# A nanobody against an OmdA domain containing protein

The starting design is a nanobody (VHH), and its target is an OmdA domain containing protein, possibly a single domain of it.

Target sequence: MASDALPTVEFTNARELRMWLEKHHTNSSGLWIRIFKKNAGIPSVTFEEVLDEGLCFGWSESMRRGYDKVSYLQRFTPRKSPGTQSARNLARAKALTDEGKMKPAGLSALGLK

Starting design: QWQLVESGGGLVQAGGSLRLSCTASGFDFSSHMMGWYRQTAGNEREWVAFISPDGKTYYADSVKGRFTISRDNAKNTVYLQMNSLKPEDTAVYYCATRPYPILDRASWGQGTPVTVSS

Predicted starting complex, target first:
Amino acid sequence: MASDALPTVEFTNARELRMWLEKHHTNSSGLWIRIFKKNAGIPSVTFEEVLDEGLCFGWSESMRRGYDKVSYLQRFTPRKSPGTQSARNLARAKALTDEGKMKPAGLSALGLK
Amino acid sequence: QWQLVESGGGLVQAGGSLRLSCTASGFDFSSHMMGWYRQTAGNEREWVAFISPDGKTYYADSVKGRFTISRDNAKNTVYLQMNSLKPEDTAVYYCATRPYPILDRASWGQGTPVTVSS
């Protein structure tokens, strides 16, 4: 019926997603992000940007759901516990730290705090 | 507190034109991406056109060359000029902004129906 009671939100770019996370990463149980594919012709946050912001704020992607020919829904929720730290996630987290983007919540979710 | 009010819909013959308007209040209109979606019976809402705060425009392939989106930040209003209308453009047209949590409230206005007869 409703999409698991989580709101569905569209973001134009990573900056809009980051601004939302800065306000809500500790007081929201999640959202579905509608991501438009490159061929859709409308600006959209990308899946790679969602992954990066997730690492920064301790949030993770999970279920993906089809929506229409040019977009899909990506479930995006707070990480429940420190996850298994893949080499890729650790390397990406280090890069994000070097760029000044990493947040304490992201470090804690990776077990680095 | 946020409000979006659409108007300008109606019945028009194929090949005709309509101009939709959407007046916004309750947020800083000039800093938001504004746009139009449409919905036909039994289908999900599809995007139609968007315009950025600085005036850059985006169109779905199905409406390129026929529809023009514009904004007047002094009037908190976004417009959709629809020319060369076709029966497949028949839908309820909705104004929208980004980013917006859809389920928390009616982020969409009531919509404005457009019927294009053949």
């Amino acid at each position: 019926m409703a999409s698991d009671a989580l709101p569905t939100v569209e973001f134009t770019n990573a900056r809009e997603l980051r601004m939302w996370l800065e306000k809500h990463h500790t007081n929201s149980s999640g959202l579905w992000i509608r991501i438009f594919k490159k061929n859709a012709g409308i600006p959209s946050v990308t899946f790679e940007e969602v992954l990066d912001e997730g690492l920064c704020f301790g949030w993770s992607e999970s279920m993906r759901r089809g929506y229409d020919k040019v977009s899909y829904l990506q479930r995006f929720t707070p990480r429940k516990s420190p996850g298994t730290q893949s080499a890729r996630n650790l390397a990406r987290a280090k890069a994000l730290t070097d760029e000044g983007k990493m947040k304490p919540a992201g470090l804690s979710a990776l077990g680095l705090k | 507190q946020w409000q979006l009010v659409e108007s300008g819909g109606g019945l028009v013959q194929a090949g005709g034109s309509l101009r939709l308007s959407c007046t916004a209040s309750g947020f800083d209109f000039s800093s938001h991406m504004m746009g139009w979606y449409r919905q036909t019976a039994g289908n999900e809402r599809e995007w139609v056109a968007f315009i950025s705060p600085d005036g850059k425009t985006y169109y779905a392939d199905s409406v390129k060359g026929r529809f023009t989106i514009s904004r007047d930040n002094a009037k908190n209003t976004v417009y959709l000029q629809m020319n060369s209308l076709k029966p497949e453009d028949t839908a309820v047209y909705y104004c929208a902004t980004r980013p917006y949590p859809i389920l928390d409230r009616a982020s969409w206005g009531q919509g404005t129906p457009v019927t294009v007869s053949s």

All structures here are predicted, and every verdict on binding is computed from them rather than measured. Numbering runs sequentially along each chain and follows no antibody scheme.

The binder sits mainly on two target loops, T8 to T12 and G41 to S44. Its CDR3 residue R98 spans them, forming a salt bridge with E10 and hydrogen bonds to T12 and the backbone of P43. Further along CDR3, P99 rests on target F11, I102 pairs its backbone with that of target T8, and L103 meets target P7.

Binder M33, W47, F50 and Y58 gather around the second loop, with W47 also reaching target F36. From the framework, Y37 hydrogen-bonds to target E10 and E44 lies against target Y67. Each candidate is compared with the baseline, the best design so far.

## Y58S

The predicted effect of Y58S on binding is strongly unfavorable. In the baseline, this CDR2 tyrosine lies against target P43, whereas with serine the binder cannot be placed reliably. Aromatic rings pair well with proline, and serine is probably too small to supply that surface.

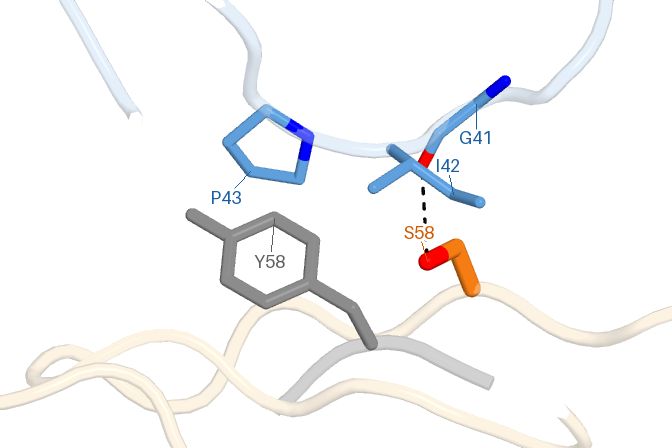
Y58S is shown near target G41, I42 and P43, with the old side chain gray, the new one orange and target residues blue. Here and below, any dashes link polar atoms that lie close in one sampled model; the description keeps to bonds found in a majority of the models.

## P99R

It would seem that P99R leaves predicted affinity far lower. The binder's proline touches target F11, but the arginine candidate finds no dependable pose. A long, charged chain may be a poor replacement for a compact ring that also restrains CDR3.

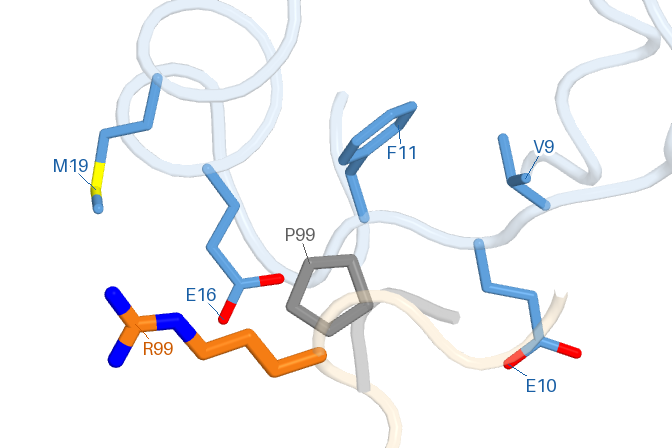
P99R is shown with target E10, F11, E16 and M19.

## Y58E

The Y58E variant, modelled with the target, is seemingly a much weaker binder. Its placement is uncertain, and a carboxylate presumably offers target P43 little of what the tyrosine ring does. The starting design remains the baseline.

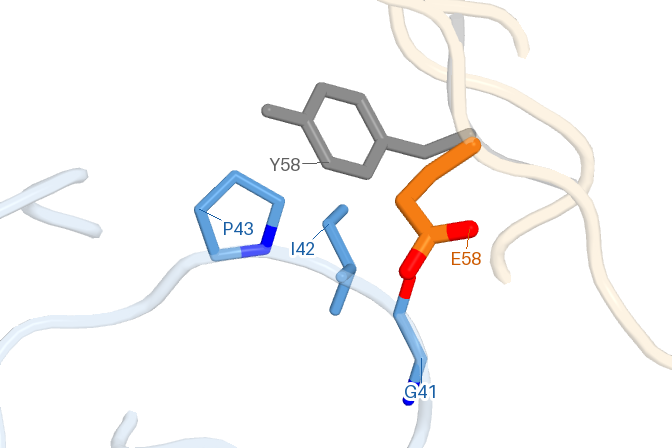
Y58E is laid onto the earlier pose beside target G41, I42 and P43.

## H32K/Y58W

What is modelled here is H32K/Y58W, and it appears to enhance binding. In CDR1, neither H32 nor K32 keeps a steady contact with the target. Tryptophan at binder position 58 covers target P43 as tyrosine does, while binder R98 loses its packing against target I42. These contacts do not explain the gain, and neither edit can be credited alone. Both enter the baseline.

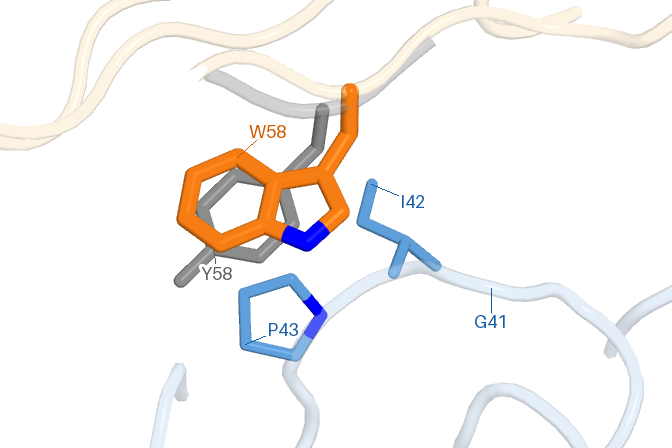
Y58W is shown with target G41, I42 and P43.

## R98K

According to the prediction, R98K makes the binder far worse at holding the target. Arginine pairs with target E10, lies against T12 and hydrogen-bonds to the P43 backbone; lysine yields no trustworthy complex. Positive charge alone seems insufficient, perhaps because linking the loops takes arginine's reach and its broad, hydrogen-donating guanidinium group.

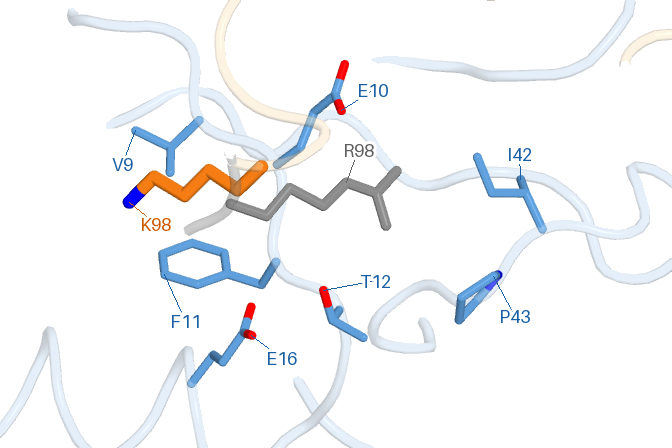
R98K is laid onto the earlier pose among target E10, T12, I42 and P43.

## P99H

The computed effect of P99H on binding is unfavorable. Proline's contact with target F11 gives way to an uncertain pose. Histidine has a ring, but it is larger, polar and unable to restrain the backbone, any of which may matter.

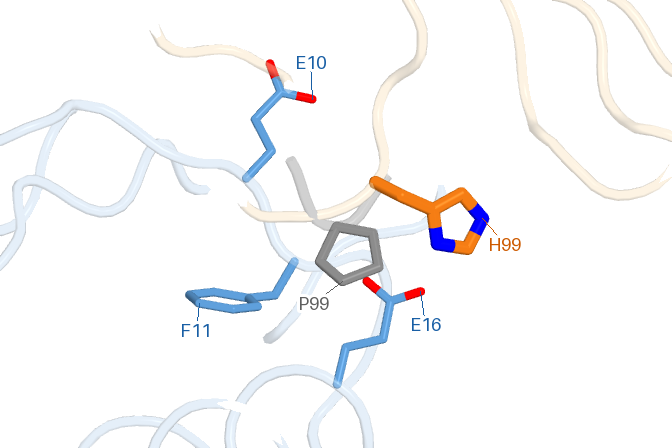
P99H is shown with target E10, F11 and E16.

## P99F

P99F would seem to leave predicted affinity lower. Phenylalanine could in principle stack on target F11, where proline rests, yet no convincing arrangement emerges. Hydrophobic character alone apparently cannot replace proline.

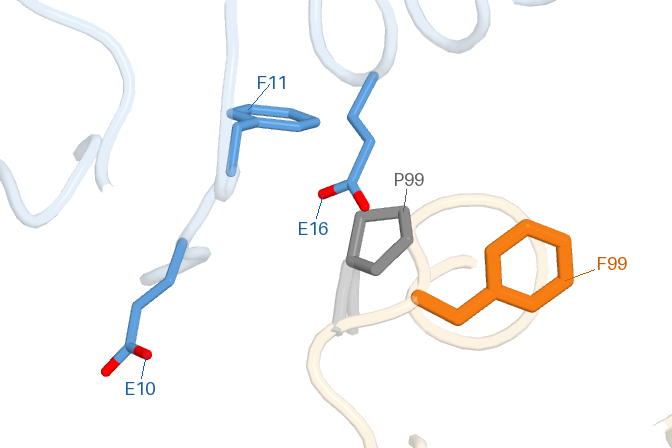
P99F is shown with target E10, F11 and E16.

## R98W/Y100F

Modelled in the complex, R98W/Y100F is seemingly a much weaker binder. In the baseline, binder R98 forms the salt bridge to target E10, while Y100 only grazes target T8, V9 and E10. The candidate has no settled placement. Given R98K, loss of arginine is the likely cause, although the two edits are not separated.

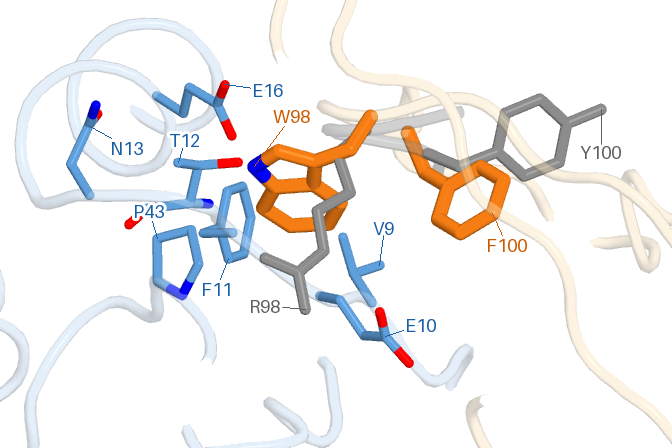
R98W/Y100F is laid onto the earlier pose near target V9, E10, T12 and P43.

## Y100L

The edit modelled here is Y100L, and it appears to enhance binding greatly. Where tyrosine merely brushes target T8 to E10, leucine packs against E10 and forms a backbone-to-backbone hydrogen bond with it. The smaller side chain plausibly lets CDR3 settle close enough for the main chains to pair. Y100L joins H32K and Y58W in the baseline.

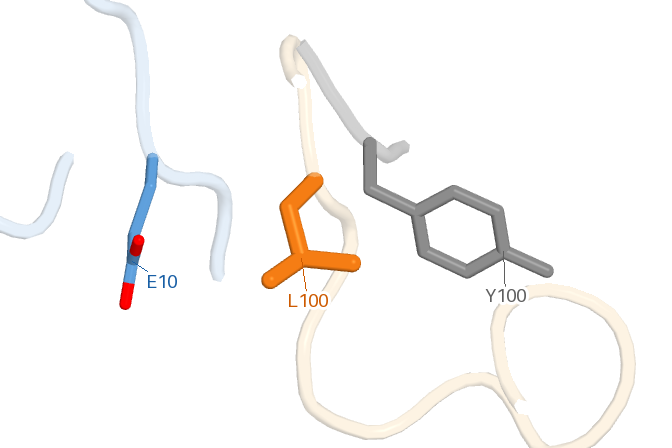
Y100L is shown with target E10.

## R98I

By the prediction, R98I makes the binder much worse at holding the target. Isoleucine's side chain can reproduce neither the salt bridge to target E10 nor the hydrogen bonds to T12 and P43, which probably explains why the pose becomes unreliable.

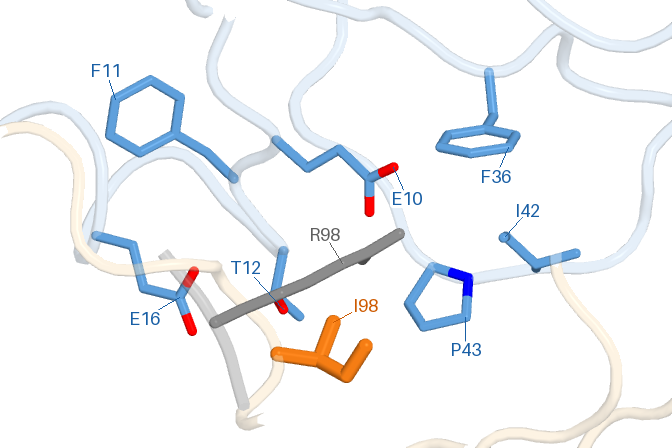
R98I is laid onto the earlier pose among target E10, T12, I42 and P43.

## P99N/I102R

The expected effect of P99N/I102R on binding is strongly unfavorable. In this baseline, binder P99 touches target F11 and the helix residue E16. Binder I102 pairs with the backbone of target T8 and nestles against T8, E10 and Y67. The candidate cannot be positioned with confidence. Other replacements of P99 fare poorly by themselves, so the result says little about R102.

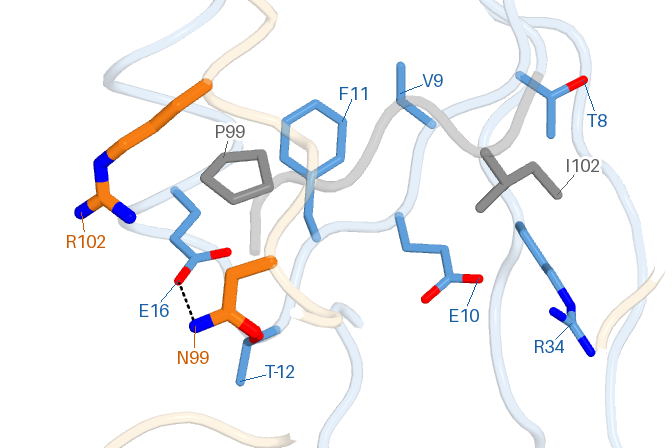
P99N/I102R is shown with target T8, E10, F11, E16 and R34.

## L100V

It would seem that L100V leaves computed affinity lower. Valine only skims target T8, V9 and E10, without leucine's packing or backbone hydrogen bond. It is shorter and branches next to the main chain, which may limit its reach or disfavor the required backbone shape.

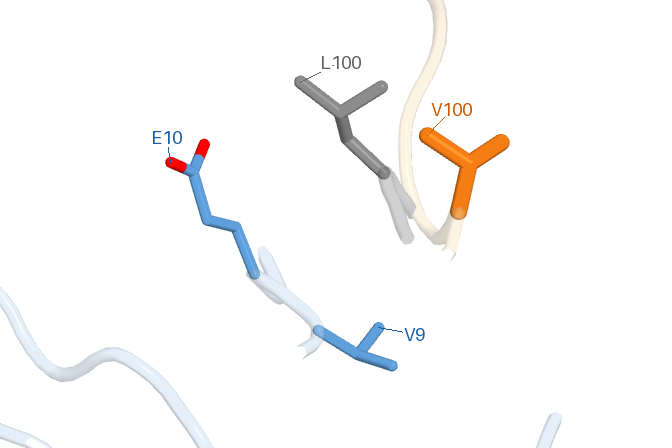
L100V is shown with target V9 and E10.

## F50L

The F50L variant, modelled with the target, seemingly binds about as well as the baseline. At this CDR2 position, leucine meets target I42 and P43 just as phenylalanine does, although binder R98 loses its packing against target E10. A nonpolar side chain may suffice here without being aromatic. The baseline keeps F50.

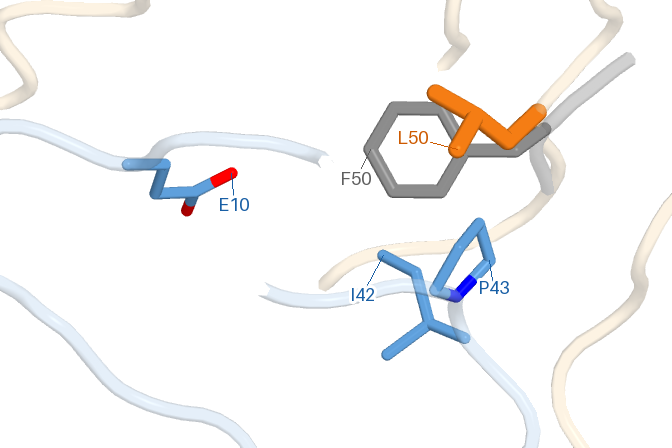
F50L is shown with target E10, I42 and P43.

## P99L

In the model, P99L appears to impair binding severely. Proline fits against target F11 and E16, while leucine leaves the complex ill defined. Since even an aliphatic replacement fares badly, proline's compact shape or backbone restraint is probably what counts.

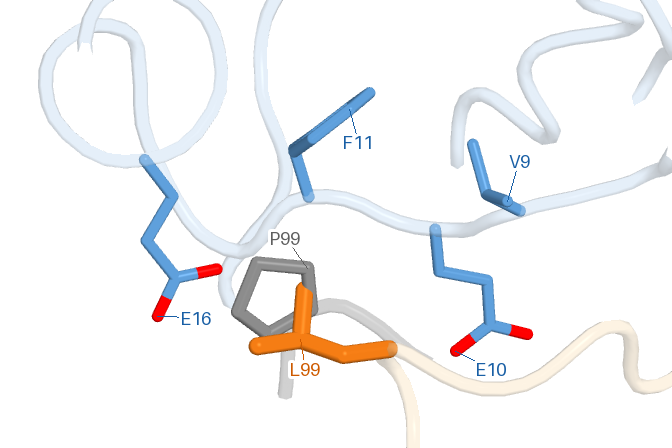
P99L is shown with target V9, E10, F11 and E16.

## R98H/P99Y

According to the prediction, R98H/P99Y greatly weakens the binder's hold on the target. It replaces both the arginine that links target E10, T12 and P43 and the proline beside F11 and E16, and no reliable pose results. Both positions are sensitive to single edits, so either change could be responsible.

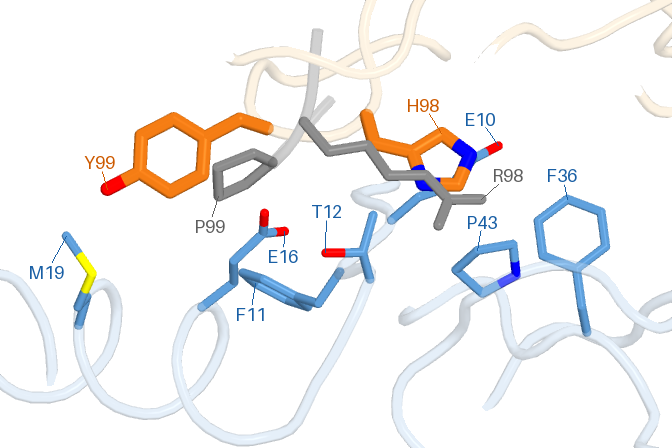
R98H/P99Y is shown with target E10, F11, T12, E16 and P43.

## L100N

The predicted effect of L100N on binding is unfavorable. Asparagine keeps the backbone hydrogen bond with target E10 but loses the packing against it, while binder R98 gains contact with target I42. Asparagine resembles leucine in outline but is polar, which suggests that leucine's nonpolar surface contributes beyond the backbone bond. L100 stays.

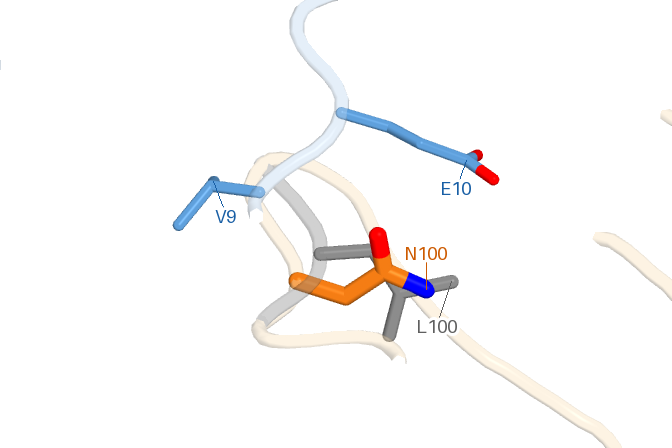
L100N is shown with target V9 and E10.

## W58Y

W58Y would seem to leave predicted affinity higher. Both rings lie against target P43, so the contacts do not explain the preference. The earlier gain from H32K/Y58W may owe more to K32, or the preferred ring may change once L100 is present. The restored tyrosine is carried forward.

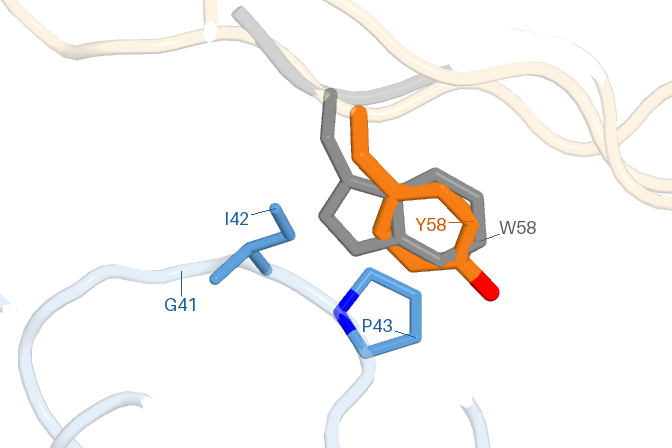
W58Y is shown with target G41, I42 and P43.

## H32K/Y100L

The best design of the series differs from the start by H32K/Y100L. It is predicted to bind far better, and its interface is modelled with confidence.

Final design: QWQLVESGGGLVQAGGSLRLSCTASGFDFSSKMMGWYRQTAGNEREWVAFISPDGKTYYADSVKGRFTISRDNAKNTVYLQMNSLKPEDTAVYYCATRPLPILDRASWGQGTPVTVSS

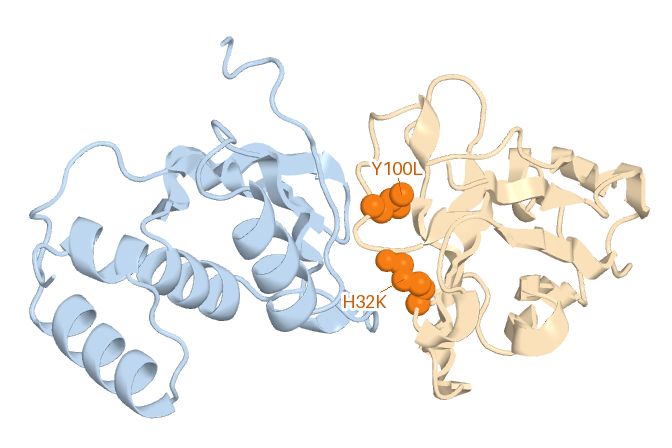
The final complex has the target in pale blue and the binder in pale orange, with the side chains changed by H32K/Y100L as orange spheres.

## What this target wants from a binder

The predictions favor a CDR3 that lies closely along the target loop from T8 to T12. They call for arginine at binder position 98 to link target E10, T12 and P43, and proline at 99 against target F11 and E16. At binder position 100 they prefer leucine, which both packs against target E10 and pairs with its backbone. Binder I102 adds backbone pairing with target T8, though its side chain is never varied alone.

At target I42 and P43, the predictions favor nonpolar cover: an aromatic ring at binder position 58, preferably tyrosine when L100 is present, and phenylalanine or leucine at 50. Binder K32 is retained without a demonstrated role. The changes they disfavor are replacing R98, even with lysine, replacing P99, putting serine or glutamate at 58, and using tyrosine, valine or asparagine at 100.